The target was a C-type lysozyme inhibitor domain-containing protein from Burkholderiales.

Target sequence: MAWVGAALWASQVHAATQMVTLSCAVAYMPERSTWVREVQIDWDRKTIRAVRIDGLAPYSYSVNPQGLSTAIDNERIQLDLNQAQWSSDFRGLASGRGRCDVVAPS

Starting minibinder sequence: MSNLKRLQALFRAFPARLAALLYFRRHPKLIKKQFESVEKLLSEEAARLVREEYDAAEEVLKDPSEENIEKLEKAFEKVRKYWEEKNQ

Co-folded model of the target and the binder:
């Protein structure tokens, strides 16, 4: 009885998150400028546990079947994880579009 | 045009560029990583231009003279021109 519980506990201790890093070259219109953005996503096979934009925690995030939506510093961001595409908006003053590449973990 | 009005016009013309510069001013530990990422994903020239922007912005924040504001405007335009040439 007790050793069965210990085995289950050990299995839970070995469950780990994976960190996926995306590097996105984002073009902003109408100003025609570029900013390289980094998205870090930790997930545990079921749930995204953390999101970071450029190494920083965003104000909030939400997950949907296509990817995630988040916001940081007056920029609203939608990341299409299936197509690895970035779209964003700086409060109507600029819109960002970009493609992302998965970066191998170091 | 007054220096304040000139800065306001610059903000309206390059809002994402300015947001990026203010972002890295608040988080200076990330600036080295950004320069490295720009170099790897784009080019050494792009990284140099972005560093020039950052340096010019710091000068404006210390002394918003007409000369320093003009340097920042020119730095923004160089990055914009680089992007236009790469996306034609």
């Amino acid at each position: 009885m007790a050793w069965v519980g210990a085995a289950l506990w050990a299995s839970q201790v070995h469950a780990a998150t994976q960190m996926v890093t995306l590097s996105c070259a984002v073009a902003y219109m109408p100003e025609r400028s570029t900013w390289v953005r980094e998205v870090q996503i930790d997930w545990d096979r079921k749930t995204i546990r953390a999101v970071r934009i450029d190494g920083l925690a965003p104000y909030s995030y939400s997950v949907n079947p296509q990817g995630l939506s988040t916001a940081i510093d007056n920029e609203r961001i939608q990341l299409d994880l299936n197509q690895a595409q970035w779209s964003s908006d700086f409060r109507g003053l600029a819109s960002g579009r970009g493609r992302c590449d998965v970066v191998a973990p170091s | 045009m007054s220096n304040l009005k000139r800065l306001q016009a610059l903000f309206r013309a390059f809002p994402a560029r300015l947001a990026a510069l203010l972002y890295f001013r608040r988080h200076p530990k990330l600036i080295k990583k950004q320069f490295e990422s720009v170099e790897k994903l784009l080019s050494e020239e792009a990284a140099r231009l972005v560093r020039e922007e950052y340096d010019a912005a710091e000068e404006v924040l210390k002394d918003p003279s007409e000369e320093n504001i003009e340097k920042l405007e020119k730095a923004f335009e160089k990055v914009r021109k680089y992007w236009e040439e790469k996306n034609q």

All structures and all gains or losses in binding were computational predictions, and none was checked by experiment.

## Design 1: W83D

The swap W83D, in helix 5 of the binder, was expected to reduce affinity. W83 had rested against target A27 and T34, and with aspartate there the complex could not be modelled reliably. A small, charged side chain probably could not replace the broad surface of the indole ring. The starting design remained the parent sequence.

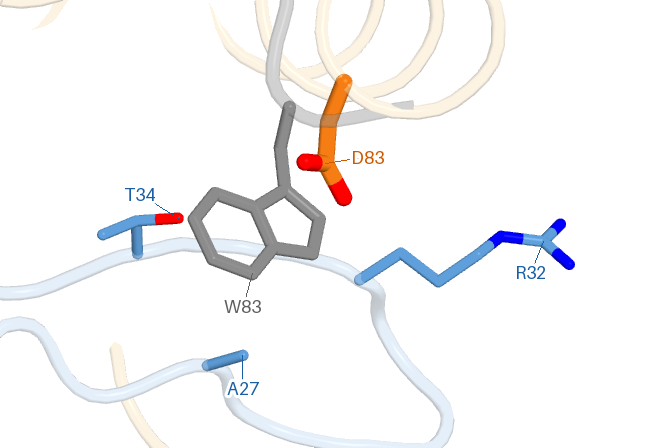
W83D laid onto the parent's pose near target A27, R32 and T34, with the old side chain gray, the new one orange and target residues blue. Dashes in these pictures mark polar contacts in a single prediction; the discussion ignores those that don't recur across predictions.

## Design 2: Y23M

Y23M, in helix 2, gave a poorer predicted binder. The tyrosine had packed against target W35, D54 and L56 while hydrogen bonding to D54 and the backbone of I53. The variant had no dependable placement, plausibly because methionine, though hydrophobic, offers neither a flat ring nor a hydroxyl. Y23 was kept.

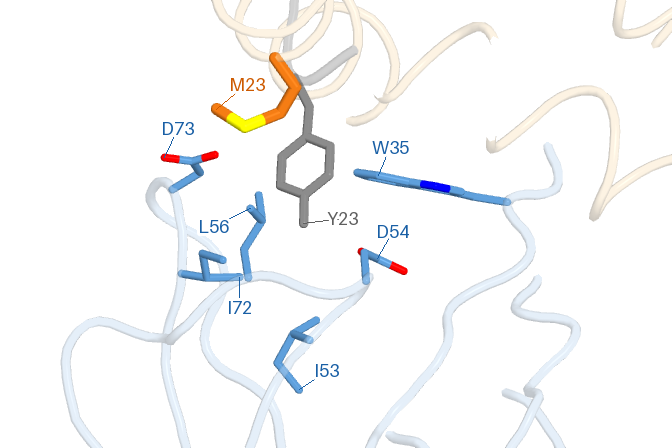
Y23M overlaid on the parent's pose, with target W35, I53, D54 and L56.

## Design 3: P15K+K33H

Together, P15K+K33H were expected to reduce affinity sharply. P15, at the start of helix 2, had contacted target E31 and L93, while K33 in helix 3 had formed a salt bridge with target E38. No trustworthy binding mode emerged. Lysine may have suited the leucine's neighborhood poorly, and a mostly neutral histidine would weaken the salt bridge, but the effects could not be separated. Neither swap was retained.

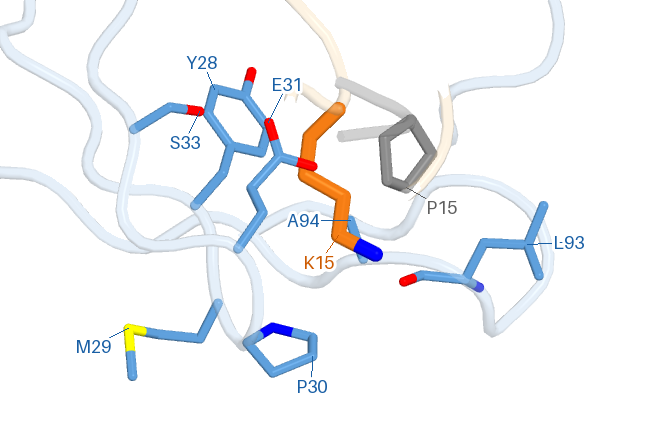
P15K placed on the parent's pose, among target Y28, P30, E31 and L93.

## Design 4: A13S+R17A

The design with A13S+R17A was a poorer predicted binder and was dropped. A13 in helix 1 had only grazed target E31. R17 in helix 2 had done more, lying against target S33 and making backbone-mediated hydrogen bonds with E31 and T34. Loss of the long arginine seemed the likelier cause, although the swaps came together and the variant's position was uncertain.

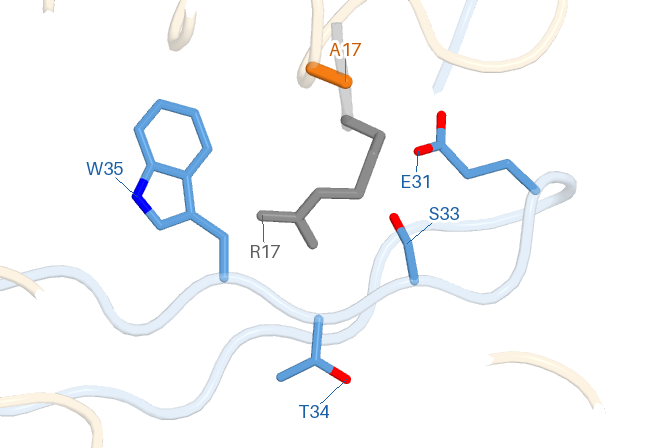
R17A superimposed on the parent's pose beside target E31, S33, T34 and W35.

## Design 5: P15Y+H27W

Predicted affinity fell with P15Y+H27W. The pair put bulky aromatics where binder P15 had met target E31 and L93, and where H27, in the loop after helix 2, had met target L56. Either ring might have crowded its site, but the model was too uncertain to show new contacts. The parent sequence stayed unchanged.

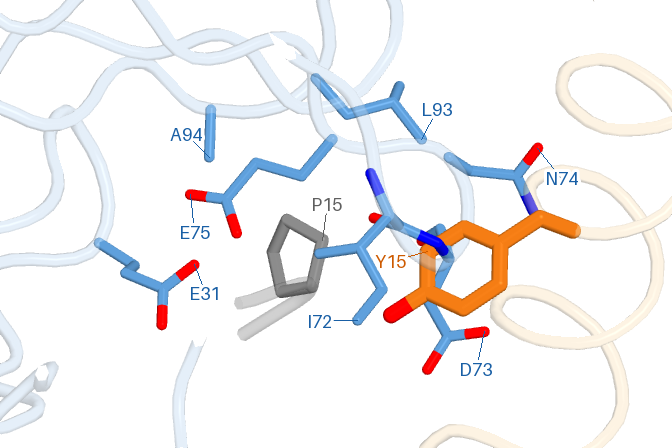
P15Y laid onto the parent's pose, with target residues including E31, L93 and A94.

## Design 6: E84A

E84A, in helix 5, was expected to reduce affinity. The glutamate had lain against target R32 and formed a salt bridge with it. Alanine has neither the reach nor the negative charge for that pairing, which may explain why no well-defined complex was predicted. E84 stayed.

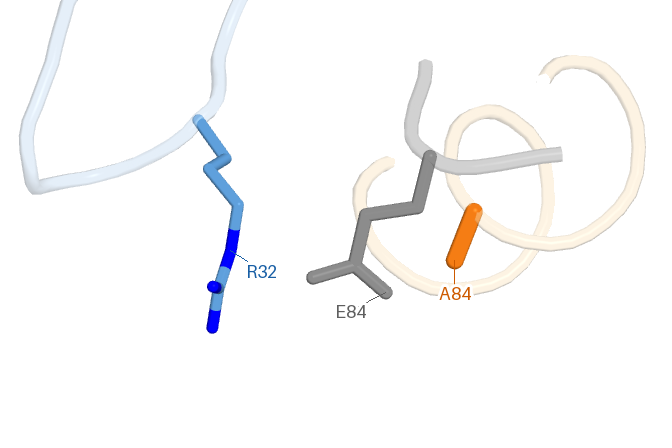
E84A overlaid on the parent's pose next to target R32.

## Design 7: A20M+R51K

A20M+R51K produced a better predicted binder. In helix 2, A20 had touched only target W35, whereas M20 reached both W35 and R37. Flexible, sulfur-containing methionine fits well against aromatic rings and the aliphatic stem of arginine. Binder position 51, in helix 4, had no persistent target contact before or after.

Elsewhere, a close approach between the positive charges of binder R80 and target R32 disappeared. The added packing made A20M the more plausible contributor, though neither swap was tested alone. Both entered the parent sequence.

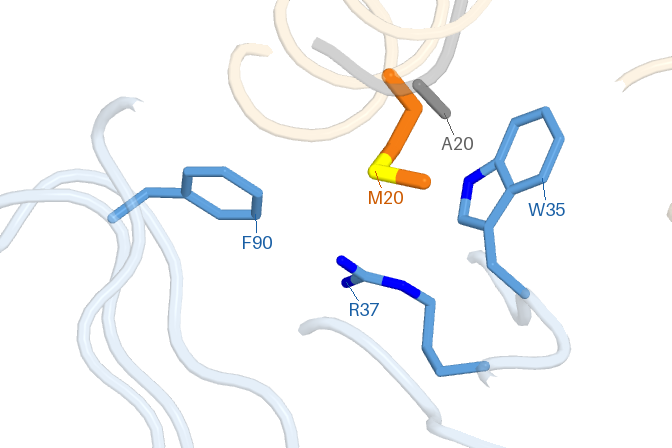
A20M with target W35, R37 and F90.

## Design 8: E39K

The charge reversal E39K, in helix 3, was expected to enhance affinity greatly. Neither side chain held a lasting contact with the target, so direct contacts did not explain the gain.

Packing changed elsewhere: binder P15 picked up target P30, L18 picked up L93, and V38 picked up W35. Meanwhile binder A16, Y23 and W83 lost packing against target Y28, D54 and T34, respectively. An indirect effect through overall charge or the binder's own helices was possible. K39 was carried forward.

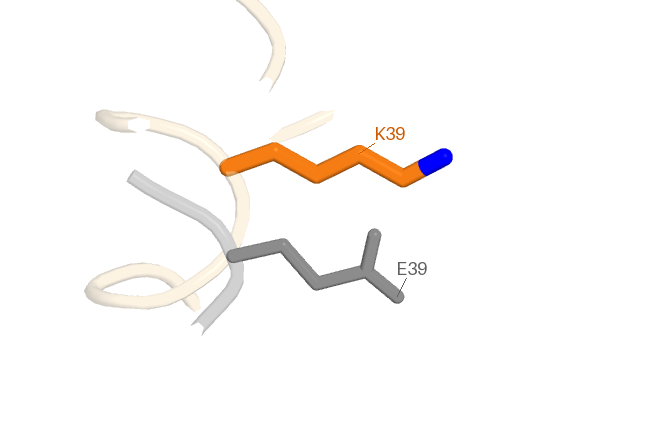
E39K, with no target residue near enough to be drawn.

## Design 9: P15A+M20A

With P15A+M20A, the design was a much poorer predicted binder than the new parent sequence. P15 had sat against target P30 and L93, and M20 against target W35. Alanines at both helix 2 sites presumably removed useful hydrophobic surface, and no reliable arrangement was found. The share due to each swap was unknown, and both were discarded.

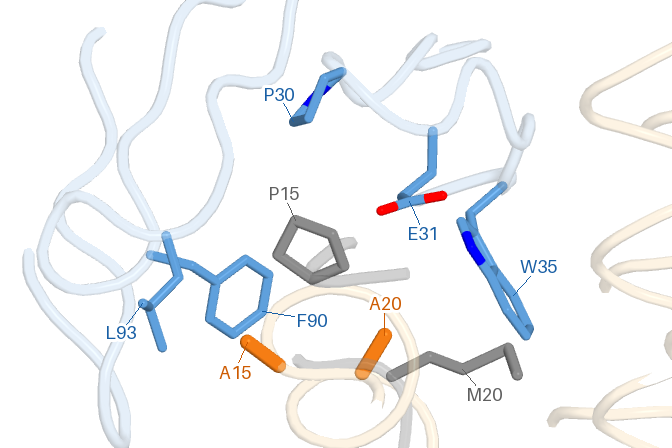
P15A+M20A near target P30, W35, F90 and L93.

## Design 10: P15G+M20H

A large drop in affinity was predicted for P15G+M20H. Glycine removed the proline ring beside target P30 and L93 and may have loosened the start of helix 2. Histidine offered target W35 a more polar, less adaptable partner than methionine. Without a credible model of the complex, either explanation remained an inference. P15 and M20 were retained.

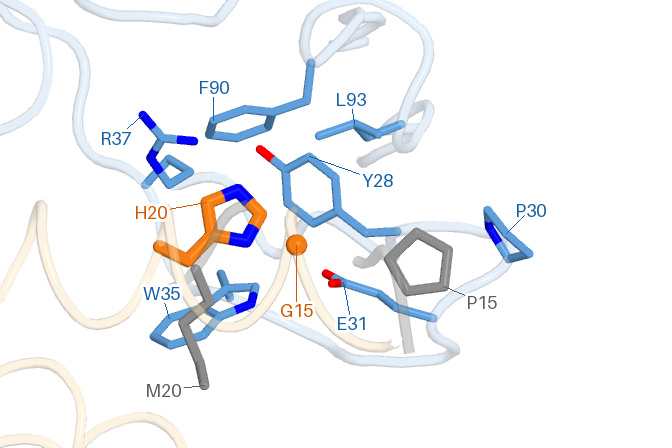
P15G+M20H with target P30, W35, R37 and L93.

## Design 11: A16V

A16V, in helix 2, was expected to enhance affinity. In the parent sequence, A16 had contributed only a hydrogen bond from its backbone to target E31. Valine preserved that bond and packed against target Y28, E31, W35 and F90, suggesting that its extra methyl groups filled a largely aromatic hollow.

Binder F11, P15 and R17 also gained packing with target L93, F90 and S33, respectively. Binder P15 and L18 lost their respective contacts with target P30 and L93, and Y23 lost a hydrogen bond to target D54. V16 joined the parent sequence.

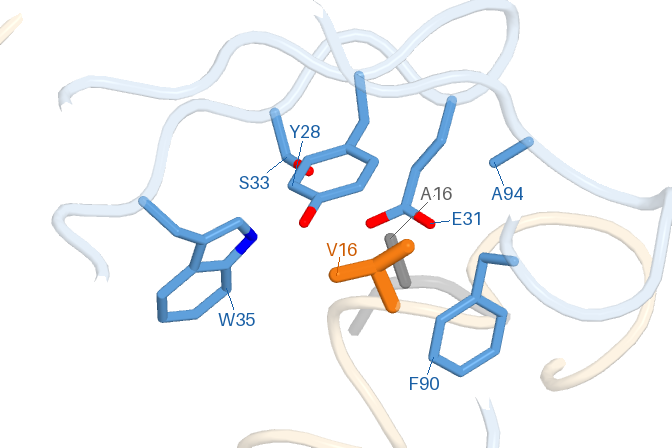
A16V, with the old binder laid onto the new pose, among target Y28, E31, W35 and F90.

## Design 12: P15I+L41I

P15I+L41I made a far poorer predicted binder and was not kept. P15 had been nestled against target F90 and L93, and L41 in helix 3 against target A25. Although both sites stayed hydrophobic, the binder could not be placed with confidence. Shape or backbone preference therefore probably mattered at one or both, since isoleucine branches close to the main chain and lacks proline's ring.

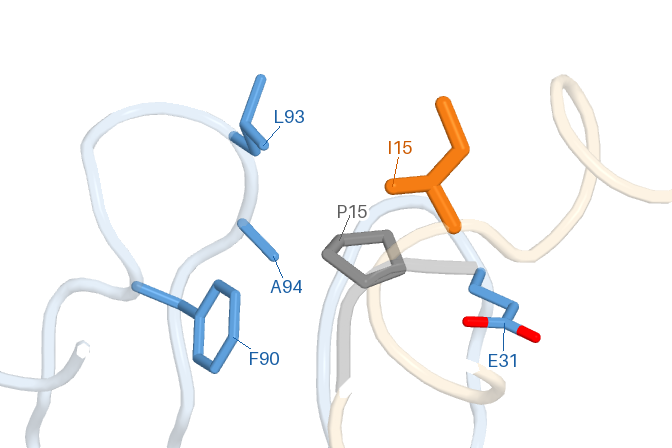
P15I beside target E31, F90, L93 and A94.

## Design 13: P15E+V16A

The combination P15E+V16A was expected to reduce affinity substantially. It put a negative charge where proline had met the hydrophobic target residues F90 and L93, and it removed the valine that had reached target Y28, E31, W35 and F90. The resulting pose was unreliable. Because V16A undid a favorable swap, the loss could not be assigned to P15E alone. The parent sequence stood.

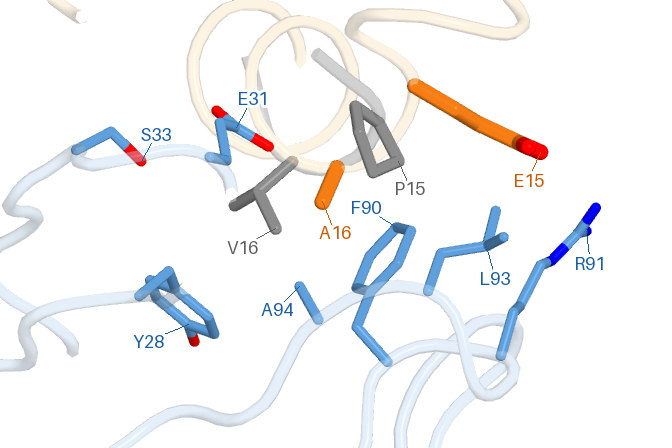
P15E+V16A laid onto the parent's pose near target Y28, E31, F90 and L93.

## Design 14: Q34E

Q34E, in helix 3, yielded a much poorer predicted binder. The glutamine had packed against target W35 and V36 and hydrogen bonded to the V36 backbone. In the variant the binder adopted a different pose, with E34 only brushing target L56 and N74. Glutamate has a similar shape but lacks the amide's hydrogen bond donor, and its charge was probably costly to bury against the strand. Q34 was kept.

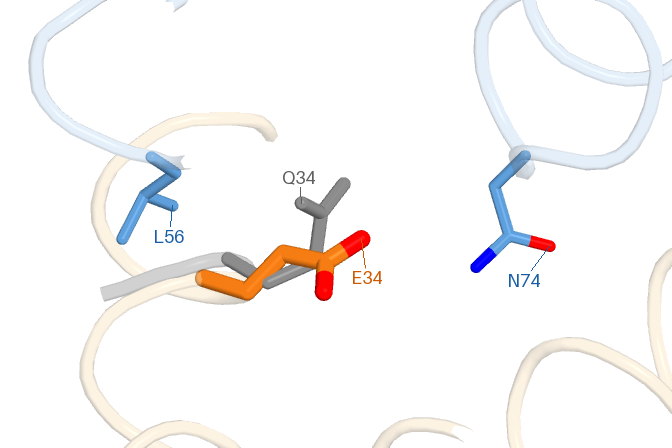
Q34E, with the old binder laid onto the new pose, near target L56 and N74.

## Design 15: R17Q+Y54Q

Affinity was expected to fall steeply with R17Q+Y54Q. R17 had formed a salt bridge with target E31, hydrogen bonded to the backbone of E31 and R32, and stretched along E31, S33 and W35. Binder Y54, in helix 4, had only skimmed target W35. Shorter, neutral glutamine could not supply the salt bridge, though losing the tyrosine may also have mattered. No convincing complex was obtained, and the pair was dropped.

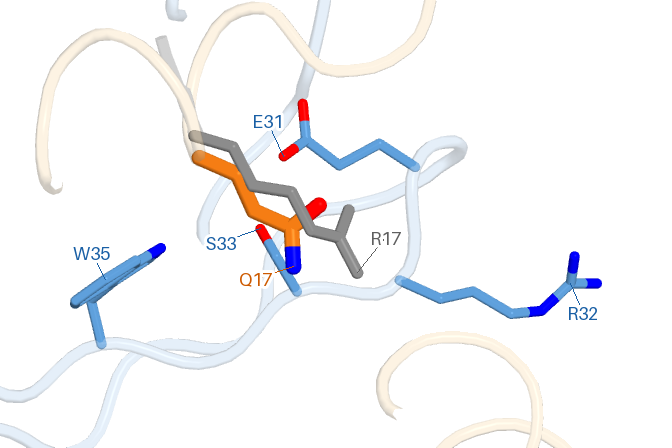
R17Q with target E31, R32, S33 and W35.

## Design 16: Y54D

On its own, binder Y54D gave a far poorer predicted binder. The tyrosine's marginal contact with target W35 vanished and the pose shifted. Binder P15 left target F90, and R17 lost its salt bridge to target E31 and its hydrogen bond to that residue's backbone. New contacts from binder R17, L21 and L41 to target T34, W35 and V36, respectively, apparently did not compensate. Y54 may have supported the binder's shape, and it was retained.

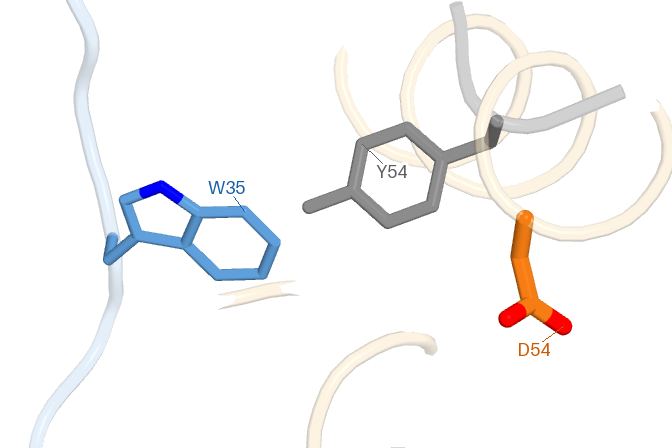
Binder Y54D next to target W35.

## Design 17: E84T

E84T was expected to reduce affinity markedly. Threonine still lay against target R32, as glutamate had. Binder L21, H27 and L30 gained contacts, but F11 left target L93, V16 lost its packing with target E31, and R17 lost its hydrogen bond to the E31 backbone. Together with E84A, this suggested that a long acidic side chain near R32 helped position the binder, even though the current parent showed no salt bridge there. The swap was rejected.

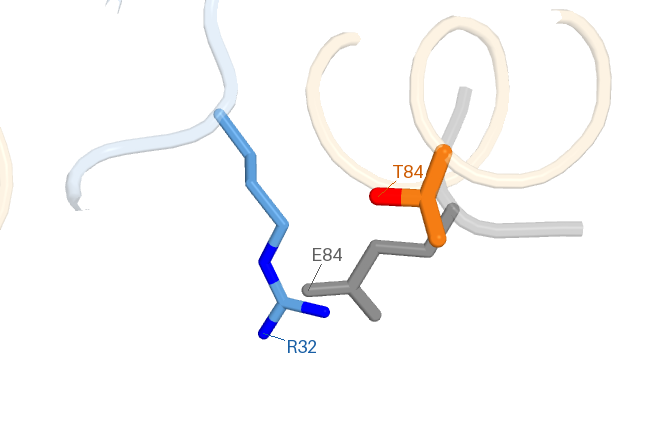
E84T beside target R32, with the old binder laid onto the new pose.

## Design 18: V38W

A much poorer predicted binder resulted from V38W in helix 3. Valine had contacted target W35, while tryptophan spread across T34, W35 and V36. Binder R26 gained a salt bridge with target D73, and H27 and L30 reached target L56. However, binder F11 and P15 lost target L93 and F90, respectively, and R17 lost its bond to the target E31 backbone. The large ring probably levered the binder away from more valuable contacts. V38 stayed.

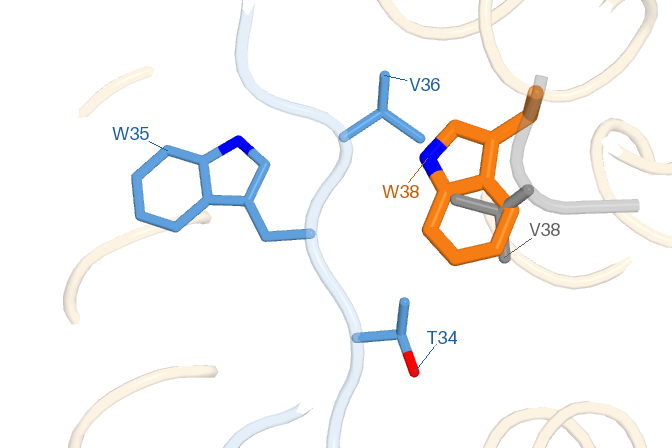
V38W with target T34, W35 and V36.

## Design 19: F11Y

F11Y, in helix 1, left predicted affinity essentially unchanged. Both rings rested against target F90 and L93, so the added hydroxyl appeared to be tolerated without contributing. The parent sequence kept F11.

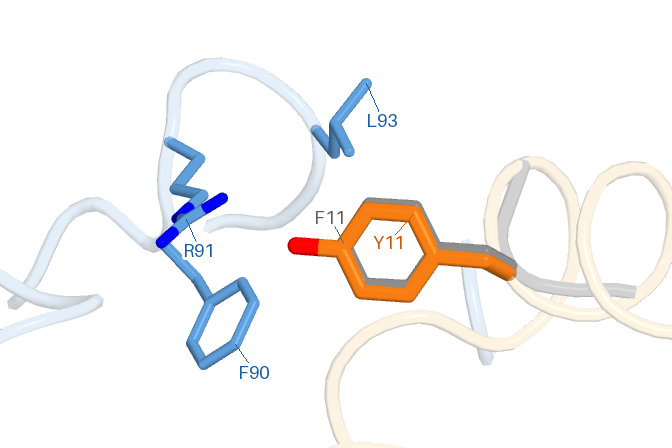
F11Y near target F90, R91 and L93.

## The resulting sequence and the target's preferences

The best design overall was design 11, which carried A16V+A20M+E39K+R51K and was a far better predicted binder than the start. Its interface was modelled with confidence.

Final sequence: MSNLKRLQALFRAFPVRLAMLLYFRRHPKLIKKQFESVKKLLSEEAARLVKEEYDAAEEVLKDPSEENIEKLEKAFEKVRKYWEEKNQ

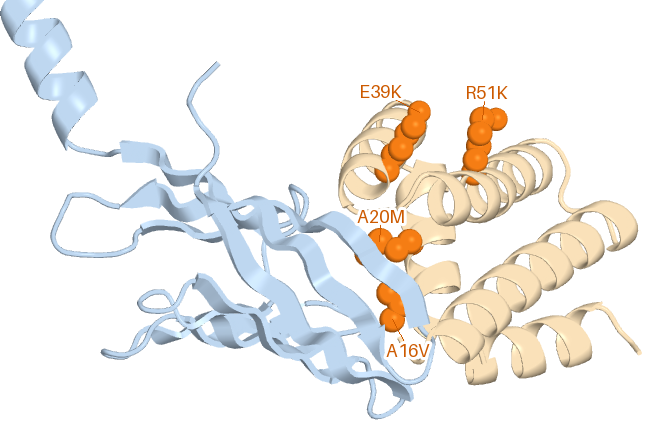
The whole final complex, with the target pale blue, the binder pale orange and side chains that differ from the start as orange spheres.

The predictions favored closely fitted hydrophobic side chains over target Y28, W35, F90 and L93. On the binder, that meant valine rather than alanine at 16, probably methionine at 20, and either phenylalanine or tyrosine at 11. Every design that replaced P15 fared worse, although each also carried a second swap.

They also favored polar partners along the target stretch from E31 to V36: binder R17 for the charge and backbone of E31, a neutral amide at 34 for the V36 backbone, and glutamate at 84 beside R32. Large aromatics were preferred at binder positions 23 and 83. Binder K39 and Y54 mattered despite little or no direct contact.

The changes to avoid, on these predictions, were acidic residues at binder positions 34, 54 and 83, short neutral ones at 84, and tryptophan in place of the compact V38. Extra contacts elsewhere did not appear to repay a weaker hold on target E31 and the F90 and L93 patch.